# Shaping a minibinder for adenylyl-sulfate kinase

A proline sits among the helical residues of this site, offering its nonpolar ring beside an isoleucine, a leucine and a valine. The target is adenylyl-sulfate kinase from an Oceanospirillaceae bacterium, and the binder is a 65-residue protein with three helices.

Target sequence: MQPLPAVYIVISGLPASGKSSLASQLQASLGLPLLDKDTILEPLNVAFRATNAEQRRHVSSSADQVFVAVAKQLGMGVLCTFWNHPASTTTPGTDTQWLRTSAAQIIEVYCHCPAETAFERIQIRQQKQGSQDSNRANLGYDLLSEYKIEASLGPVNIGKVITVKTDQPIKIEVLTQQIVDLIDIKESIL

Starting binder: MSEEQKKGIEKVQKGPEKIIKESKDEEEFVEAVAEKLVEGYKNSSKEDRDIGKIFVDFLQELGDQ

Predicted structure:
Amino acid sequence: MQPLPAVYIVISGLPASGKSSLASQLQASLGLPLLDKDTILEPLNVAFRATNAEQRRHVSSSADQVFVAVAKQLGMGVLCTFWNHPASTTTPGTDTQWLRTSAAQIIEVYCHCPAETAFERIQIRQQKQGSQDSNRANLGYDLLSEYKIEASLGPVNIGKVITVKTDQPIKIEVLTQQIVDLIDIKESIL
Amino acid sequence: MSEEQKKGIEKVQKGPEKIIKESKDEEEFVEAVAEKLVEGYKNSSKEDRDIGKIFVDFLQELGDQ
């Protein structure tokens, strides 16, 4: 198999839409570095003893900066985070401008998952982790409505887009071949 | 929380203390962490390409010293 050129594989989709699982499988099949913001964020939250919403927002911003700095220095990789959609007005995510101006090839793999499914998964995840005294205390807000709004925006449209239905079994070998077929090998000379 | 989890958390918390003390502000901290992660990736085997795992291993290593 020929070496892949410098490429970013951008994994997008709702929180708990299966992004991390898919990113891990693609990293293994493509042989690229895996950069998942959650695996940077969680140790930083512990290290800074972040326990309230303000502290967690600050640490999340620091994690974004580390994520972006590492991705830029590597120049390639499978990138998994909640991206800031250009049309979103309410839900902040990781900035996309540095990718949009990058010379690297970019392929977006959008994890399509019904908002209700992702919402249910995130609630189960939080219940099992026992973090009830963080930011789910009371019900002032309808998180499902936010998920539906974000789902209606779709992919962030950074590069060529492949949509994957992550509420169904994924054939990783087929997806890997789709990605490889989209990569322009001639540009790797630079 | 188990004793094993408690020890793991302590190592992760202790590791960054050195970087924080040597950094003048948040930007310098971010740059220092990013540089270490890239260095770790470049020095790693081809089997270990998960940057997050390199980060956790790095923090635990610092906490052991």

Every structure and outcome here is computed, and no affinity is measured. Each variant is built on, and compared with, the best design so far, called the working design.

## 1. Val38Leu and Asp50Glu

Would I regret ordering Val38Leu with Asp50Glu? Probably, since predicted binding gets far worse.

In the starting binder, Val38 on helix 2 rests against the target's Val70, Gln73 and Leu74, while Asp50, in the loop before helix 3, grazes the target's Leu34 and Thr39. The variant has no reliable pose, so its contacts cannot be read. Leucine's different branching or glutamate's longer reach could be responsible. Neither change is kept.

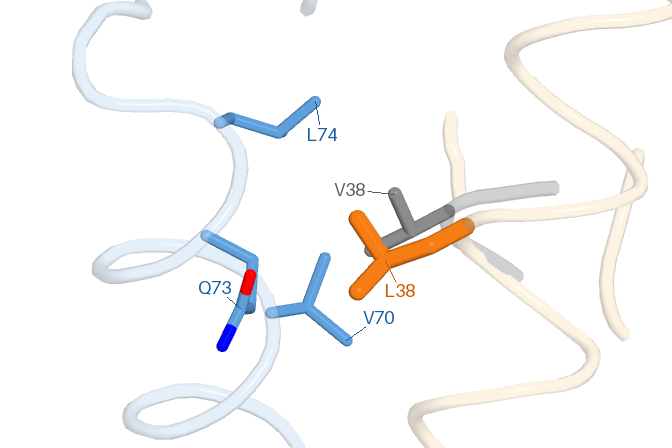
Val38Leu beside the target's Val70, Gln73 and Leu74, with the old side chain in gray, the new one in orange and target residues in blue. Here and below, any dashes link polar atoms that lie close in one sampled model; a bond that most other predictions lack is treated as absent in the text.

## 2. Phe55Leu

Does Phe55Leu count as affinity maturation? Yes, it raises predicted affinity.

On helix 3, leucine covers the same nonpolar target residues as phenylalanine: Ile40, Pro43 and Leu44. Nearby, the binder's Asp50 settles against the target's Leu34, and its Ile51 trades Leu74 for Val70. The binder's Gln13 loses hydrogen bonds to the target's Val46 and Arg49. Leucine may simply fit this patch more comfortably than a rigid ring does. It enters the working design.

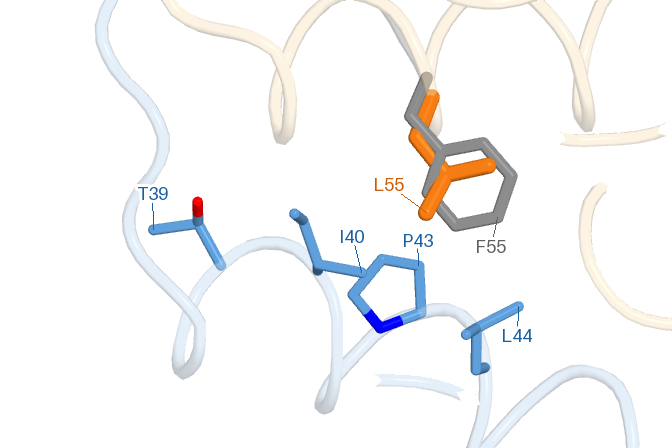
Phe55Leu with the target's Thr39, Ile40, Pro43 and Leu44.

## 3. Ile9Leu, Glu17Lys and Ile20Lys

What do Ile9Leu, Glu17Lys and Ile20Lys do to the interaction? Nothing notable; it is predicted to hold.

All three lie on helix 1. Leu9 makes fuller contact with the target's Val46 than isoleucine does, but Lys17 cannot keep glutamate's salt bridge to the target's Arg49, and Lys20 largely lets go of Phe48. The binder's Gln13 and Pro16 also lose packing. Either the gain offsets the losses or these contacts matter little. The working design stays.

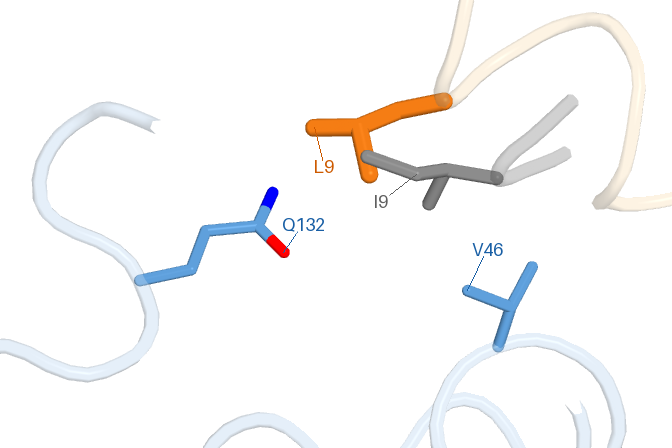
Ile9Leu near the target's Val46 and Gln132, with the old binder laid onto the new pose.

## 4. Glu17Asp and Glu35Lys

Do Glu17Asp and Glu35Lys give better affinity than the working design has? No, predicted affinity is about equal.

Aspartate is shorter than glutamate but still forms the salt bridge with the target's Arg49. Position 35, on helix 2, only brushes the target's Gln73 with either charge, which may be why the reversal is tolerated. The pair is set aside.

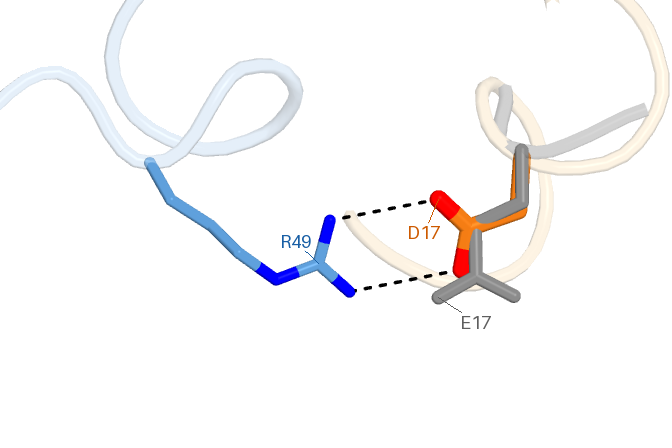
Glu17Asp and the target's Arg49.

## 5. Ile20Gln

Is Ile20Gln an order I would regret? Not really, as predicted binding is about the same.

Isoleucine leans on the target's Phe48, whereas the polar glutamine scarcely reaches it. On binder helix 2, Ala34 gains contact with the target's Ala69, and Glu26 loses a hydrogen bond to Gln65. Together with the lysine result, this suggests that little depends on position 20. Isoleucine remains.

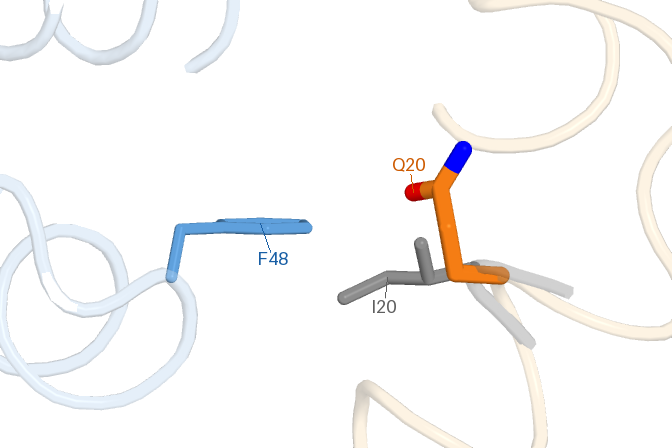
Ile20Gln next to the target's Phe48.

## 6. Arg49Ile and Gly52Leu

Would Arg49Ile with Gly52Leu mature affinity? No, computed affinity stays flat.

The binder's own Arg49, a loop residue, lies against the target's Gly31 and hydrogen-bonds to the backbones of Gly31 and Leu34. Isoleucine keeps none of this. On helix 3, Leu52 reaches the target's Pro43, where glycine only skims Thr39 and Ile40.

The pose shifts, bringing the binder's Met1 and Ile9 onto Pro43 while packing against the target's Val46 and Leu74 thins. New nonpolar contacts may make up for the lost ones. Neither change is adopted.

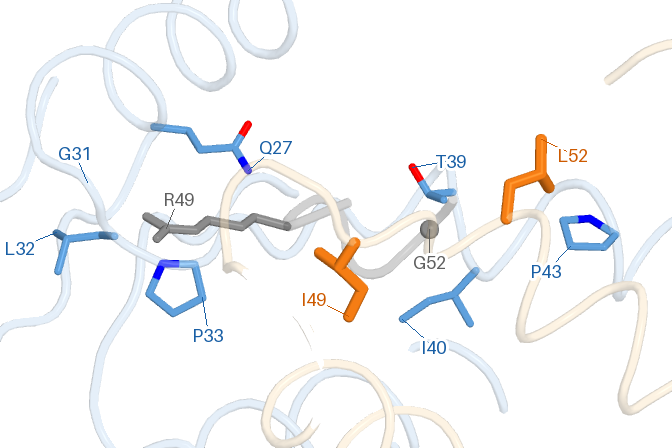
Arg49Ile and Gly52Leu among target residues including Gly31, Pro33, Thr39, Ile40 and Pro43.

## 7. Ser2Thr

How does Ser2Thr affect the interaction? Its predicted strength holds steady.

Position 2 sits at the binder's N-terminal end, where neither residue has lasting contact with the target, so the added methyl group probably has nothing to engage. The binder's Ala34 picks up the target's Ala69 without evident benefit. Serine stays.

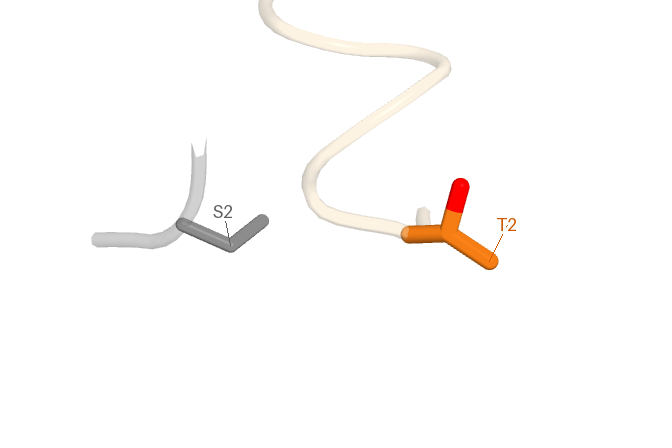
Ser2Thr, with the old binder laid onto the new pose and no target residue close enough to draw.

## 8. Glu17Asp, Ala32Ile and Phe58Tyr

Do Glu17Asp, Ala32Ile and Phe58Tyr outdo the working design? Yes, predicted affinity is better.

Asp17 preserves the salt bridge to the target's Arg49. Position 32 on helix 2 and position 58 on helix 3 have no stable target contact before or after. Elsewhere, the binder's Gln13 regains its hydrogen bond to the backbone of the target's Val46, and its Ala34 meets Ala69.

The changed residues' contacts do not explain the gain. Altered packing within the binder is possible, but no single change can be credited. All three are carried forward.

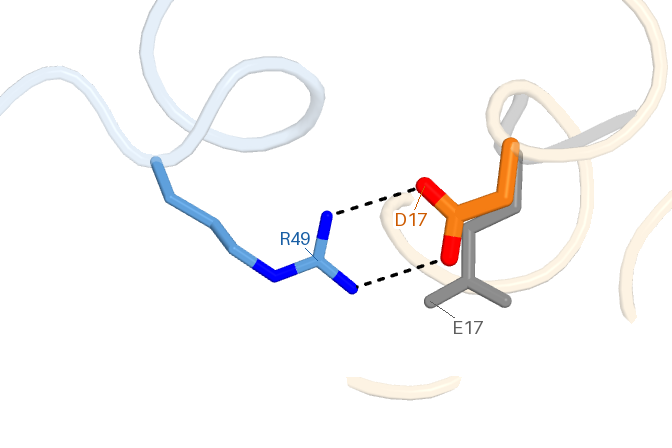
Glu17Asp facing the target's Arg49.

## 9. Asp17Tyr and Leu55Arg

Would I be sorry to have ordered Asp17Tyr with Leu55Arg? Probably, for binding is predicted to be far worse.

Tyr17 replaces the salt bridge to the target's Arg49 with a hydrogen bond. Arg55 gives up leucine's hold on the target's Ile40, Pro43 and Leu44, and the binder's Val12 and Gln13 lose some packing.

Since variant 3 tolerates losing the salt bridge, the likelier cause is the charged arginine, a poor partner for a nonpolar patch, though it is not tested alone. Both changes are dropped.

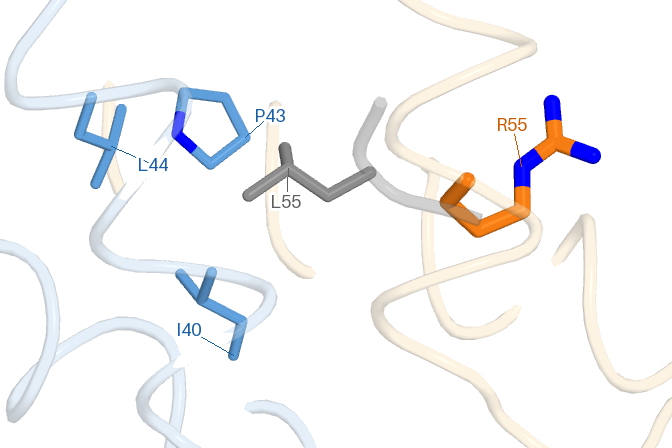
Leu55Arg with the target's Ile40, Pro43 and Leu44.

## 10. Pro16Gly and Asp50Asn

Are Pro16Gly and Asp50Asn affinity-maturing changes? Yes, the predicted gain is large.

Pro16, on helix 1, rests on the target's Ala47, which glycine hardly contacts. Asp50 packs against the target's Leu34 and hydrogen-bonds to Thr39, while asparagine only grazes them. The binder's Phe29 gains packing on the target's Leu44, but its Gln13 loses the hydrogen bond to Val46.

These mostly lighter contacts do not account for the result. Removing proline may relieve helical strain, or a neutral residue at 50 may be easier to shield from water. Both changes join the working design.

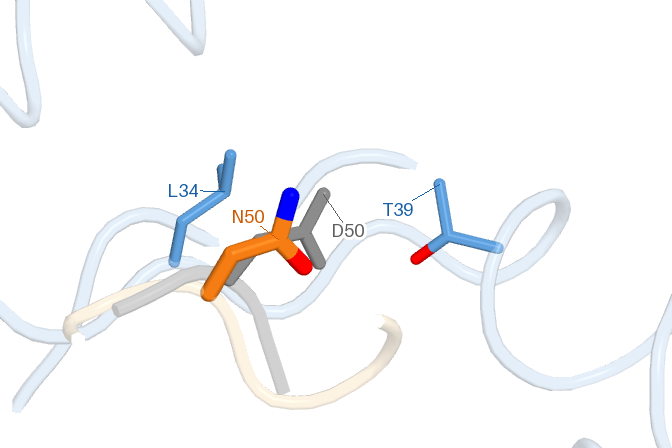
Asp50Asn beside the target's Leu34 and Thr39.

## 11. Leu55Ile

What does Leu55Ile do to the interaction? It loosens it, according to the prediction.

Isoleucine still touches the target's Ile40, Pro43 and Leu44, but the binder's Ile51 loses contact with Val70. The two isomers are equal in size, so shape is the likely explanation: branching next to the backbone may seat helix 3 less well. Leucine stays.

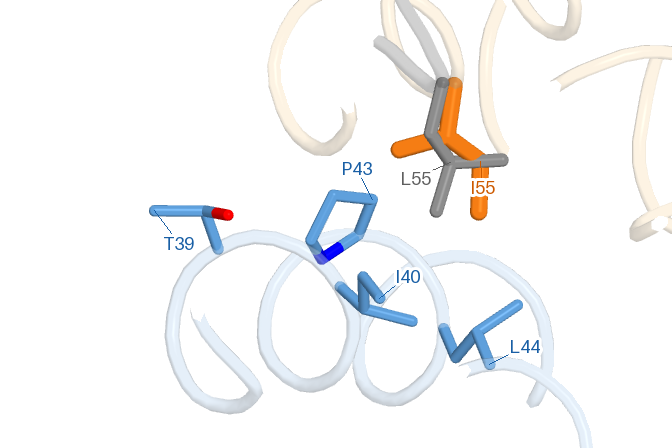
Leu55Ile against the target's Thr39, Ile40, Pro43 and Leu44.

## 12. Val38Ile

Does Val38Ile give higher affinity than the working design? No, the two are predicted to be about level.

Isoleucine keeps valine's contacts with the target's Val70, Gln73 and Leu74, and shares its branching near the backbone. There seems to be room for an extra carbon, so size alone is unlikely to explain variant 1. Valine is retained.

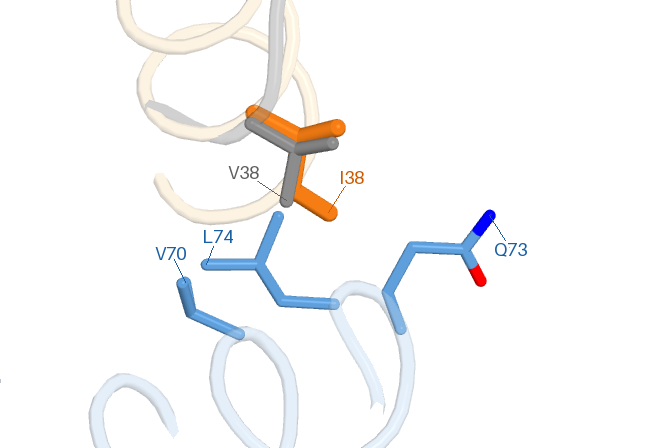
Val38Ile with the target's Val70, Gln73 and Leu74.

## 13. Glu35Ile

Would ordering Glu35Ile be cause for regret? Not really; expected binding is essentially unchanged.

Like glutamate and lysine, isoleucine makes only glancing contact with the target's Gln73. Acidic, basic and nonpolar residues all fare similarly here, probably because the position lies at the rim of the interface. Glutamate remains.

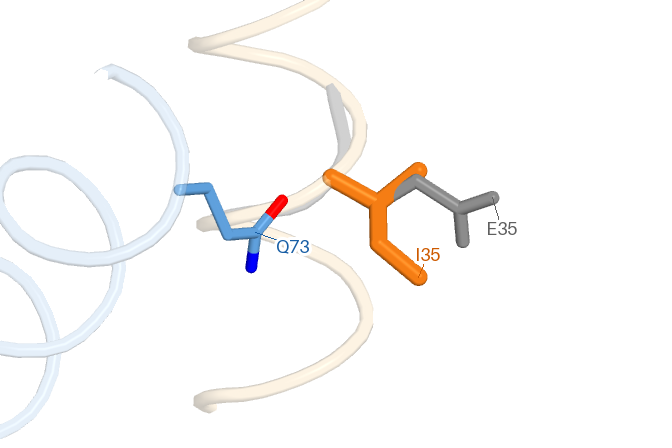
Glu35Ile near the target's Gln73.

## 14. Ile9Ser and Val30Ile

Do Ile9Ser and Val30Ile mature affinity? No, predicted affinity hardly moves.

The small, polar Ser9 gives up most of isoleucine's contact with the target's Val46. On helix 2, Ile30 covers the target's Gln65 and Val66 as valine does, and the binder's Glu26 swaps a hydrogen bond to Gln65 for one to His58. Both positions appear tolerant, unless their effects cancel. The working design is unchanged.

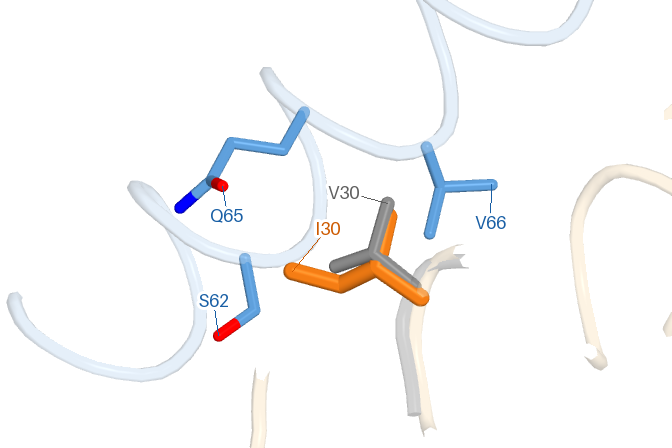
Val30Ile beside the target's Ser62, Gln65 and Val66.

## 15. Val12Tyr, Gly16Tyr and Leu59Ile

What happens to the interaction with Val12Tyr, Gly16Tyr and Leu59Ile? It is predicted to loosen greatly.

On helix 1, Val12 rests on the target's Val46 and Ala47, whereas Tyr12 covers Pro43 and Val46 and hydrogen-bonds to the Pro43 backbone. Tyr16 presses on Leu44 and Ala47, where glycine has only a light touch on Ala47. On helix 3, Ile59 loses leucine's faint contact with Pro43.

Further contacts appear from the binder's Gln13 and Tyr41, so the contacts alone do not explain the decline. Two bulky rings may crowd the target helix, although the three changes cannot be separated. None is kept.

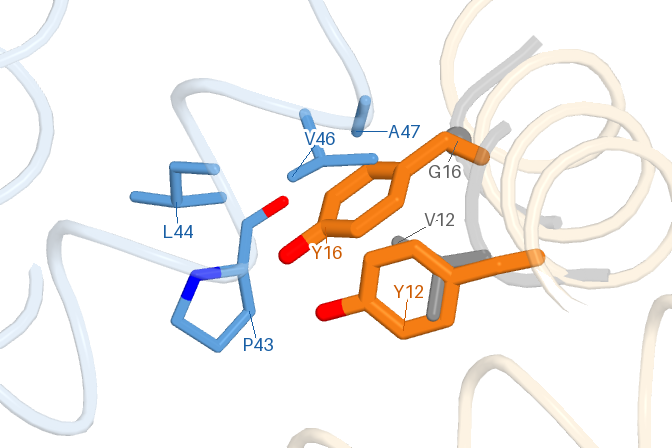
Val12Tyr and Gly16Tyr with the target's Pro43, Leu44, Val46 and Ala47.

## What does this target want from a binder?

The best design overall is variant 10, which carries Pro16Gly, Glu17Asp, Ala32Ile, Asp50Asn, Phe55Leu and Phe58Tyr. Its modelled interface is confident, and its predicted binding is far better than the starting binder's.

Final binder: MSEEQKKGIEKVQKGGDKIIKESKDEEEFVEIVAEKLVEGYKNSSKEDRNIGKILVDYLQELGDQ

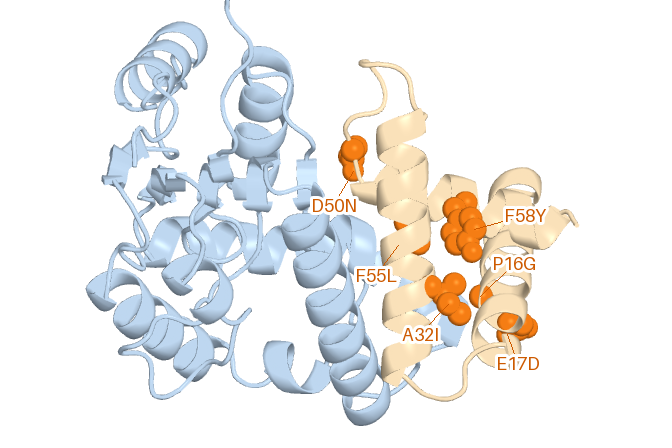
The whole final complex, with the target in pale blue, the binder in pale orange and side chains that differ from the start as orange spheres.

The predictions favor a mostly nonpolar binding face. The clearest preference is at binder position 55, where leucine suits the target's Ile40, Pro43 and Leu44 better than phenylalanine or isoleucine. On binder helix 2, Phe29, Val30, Val33, Leu37, Val38 and Tyr41 cover a surface running from the target's Phe48 across Val66 and Val70 to Leu74. Positions 30 and 38 accept valine or isoleucine, and the other four are untested, as is Ile51, which packs against the target's Leu34 and Leu35 and hydrogen-bonds to the Leu34 backbone.

The predictions also favor glycine at binder position 16 paired with neutral asparagine at 50, and a compact valine at 12. Positions 2, 9, 20 and 35 look permissive, and the salt bridge from 17 seems optional. The combinations to avoid are Arg55 with Tyr17, Leu38 with Glu50, and tyrosines at 12 and 16 with Ile59. In these models, side-chain fit appears to matter more than adding contacts.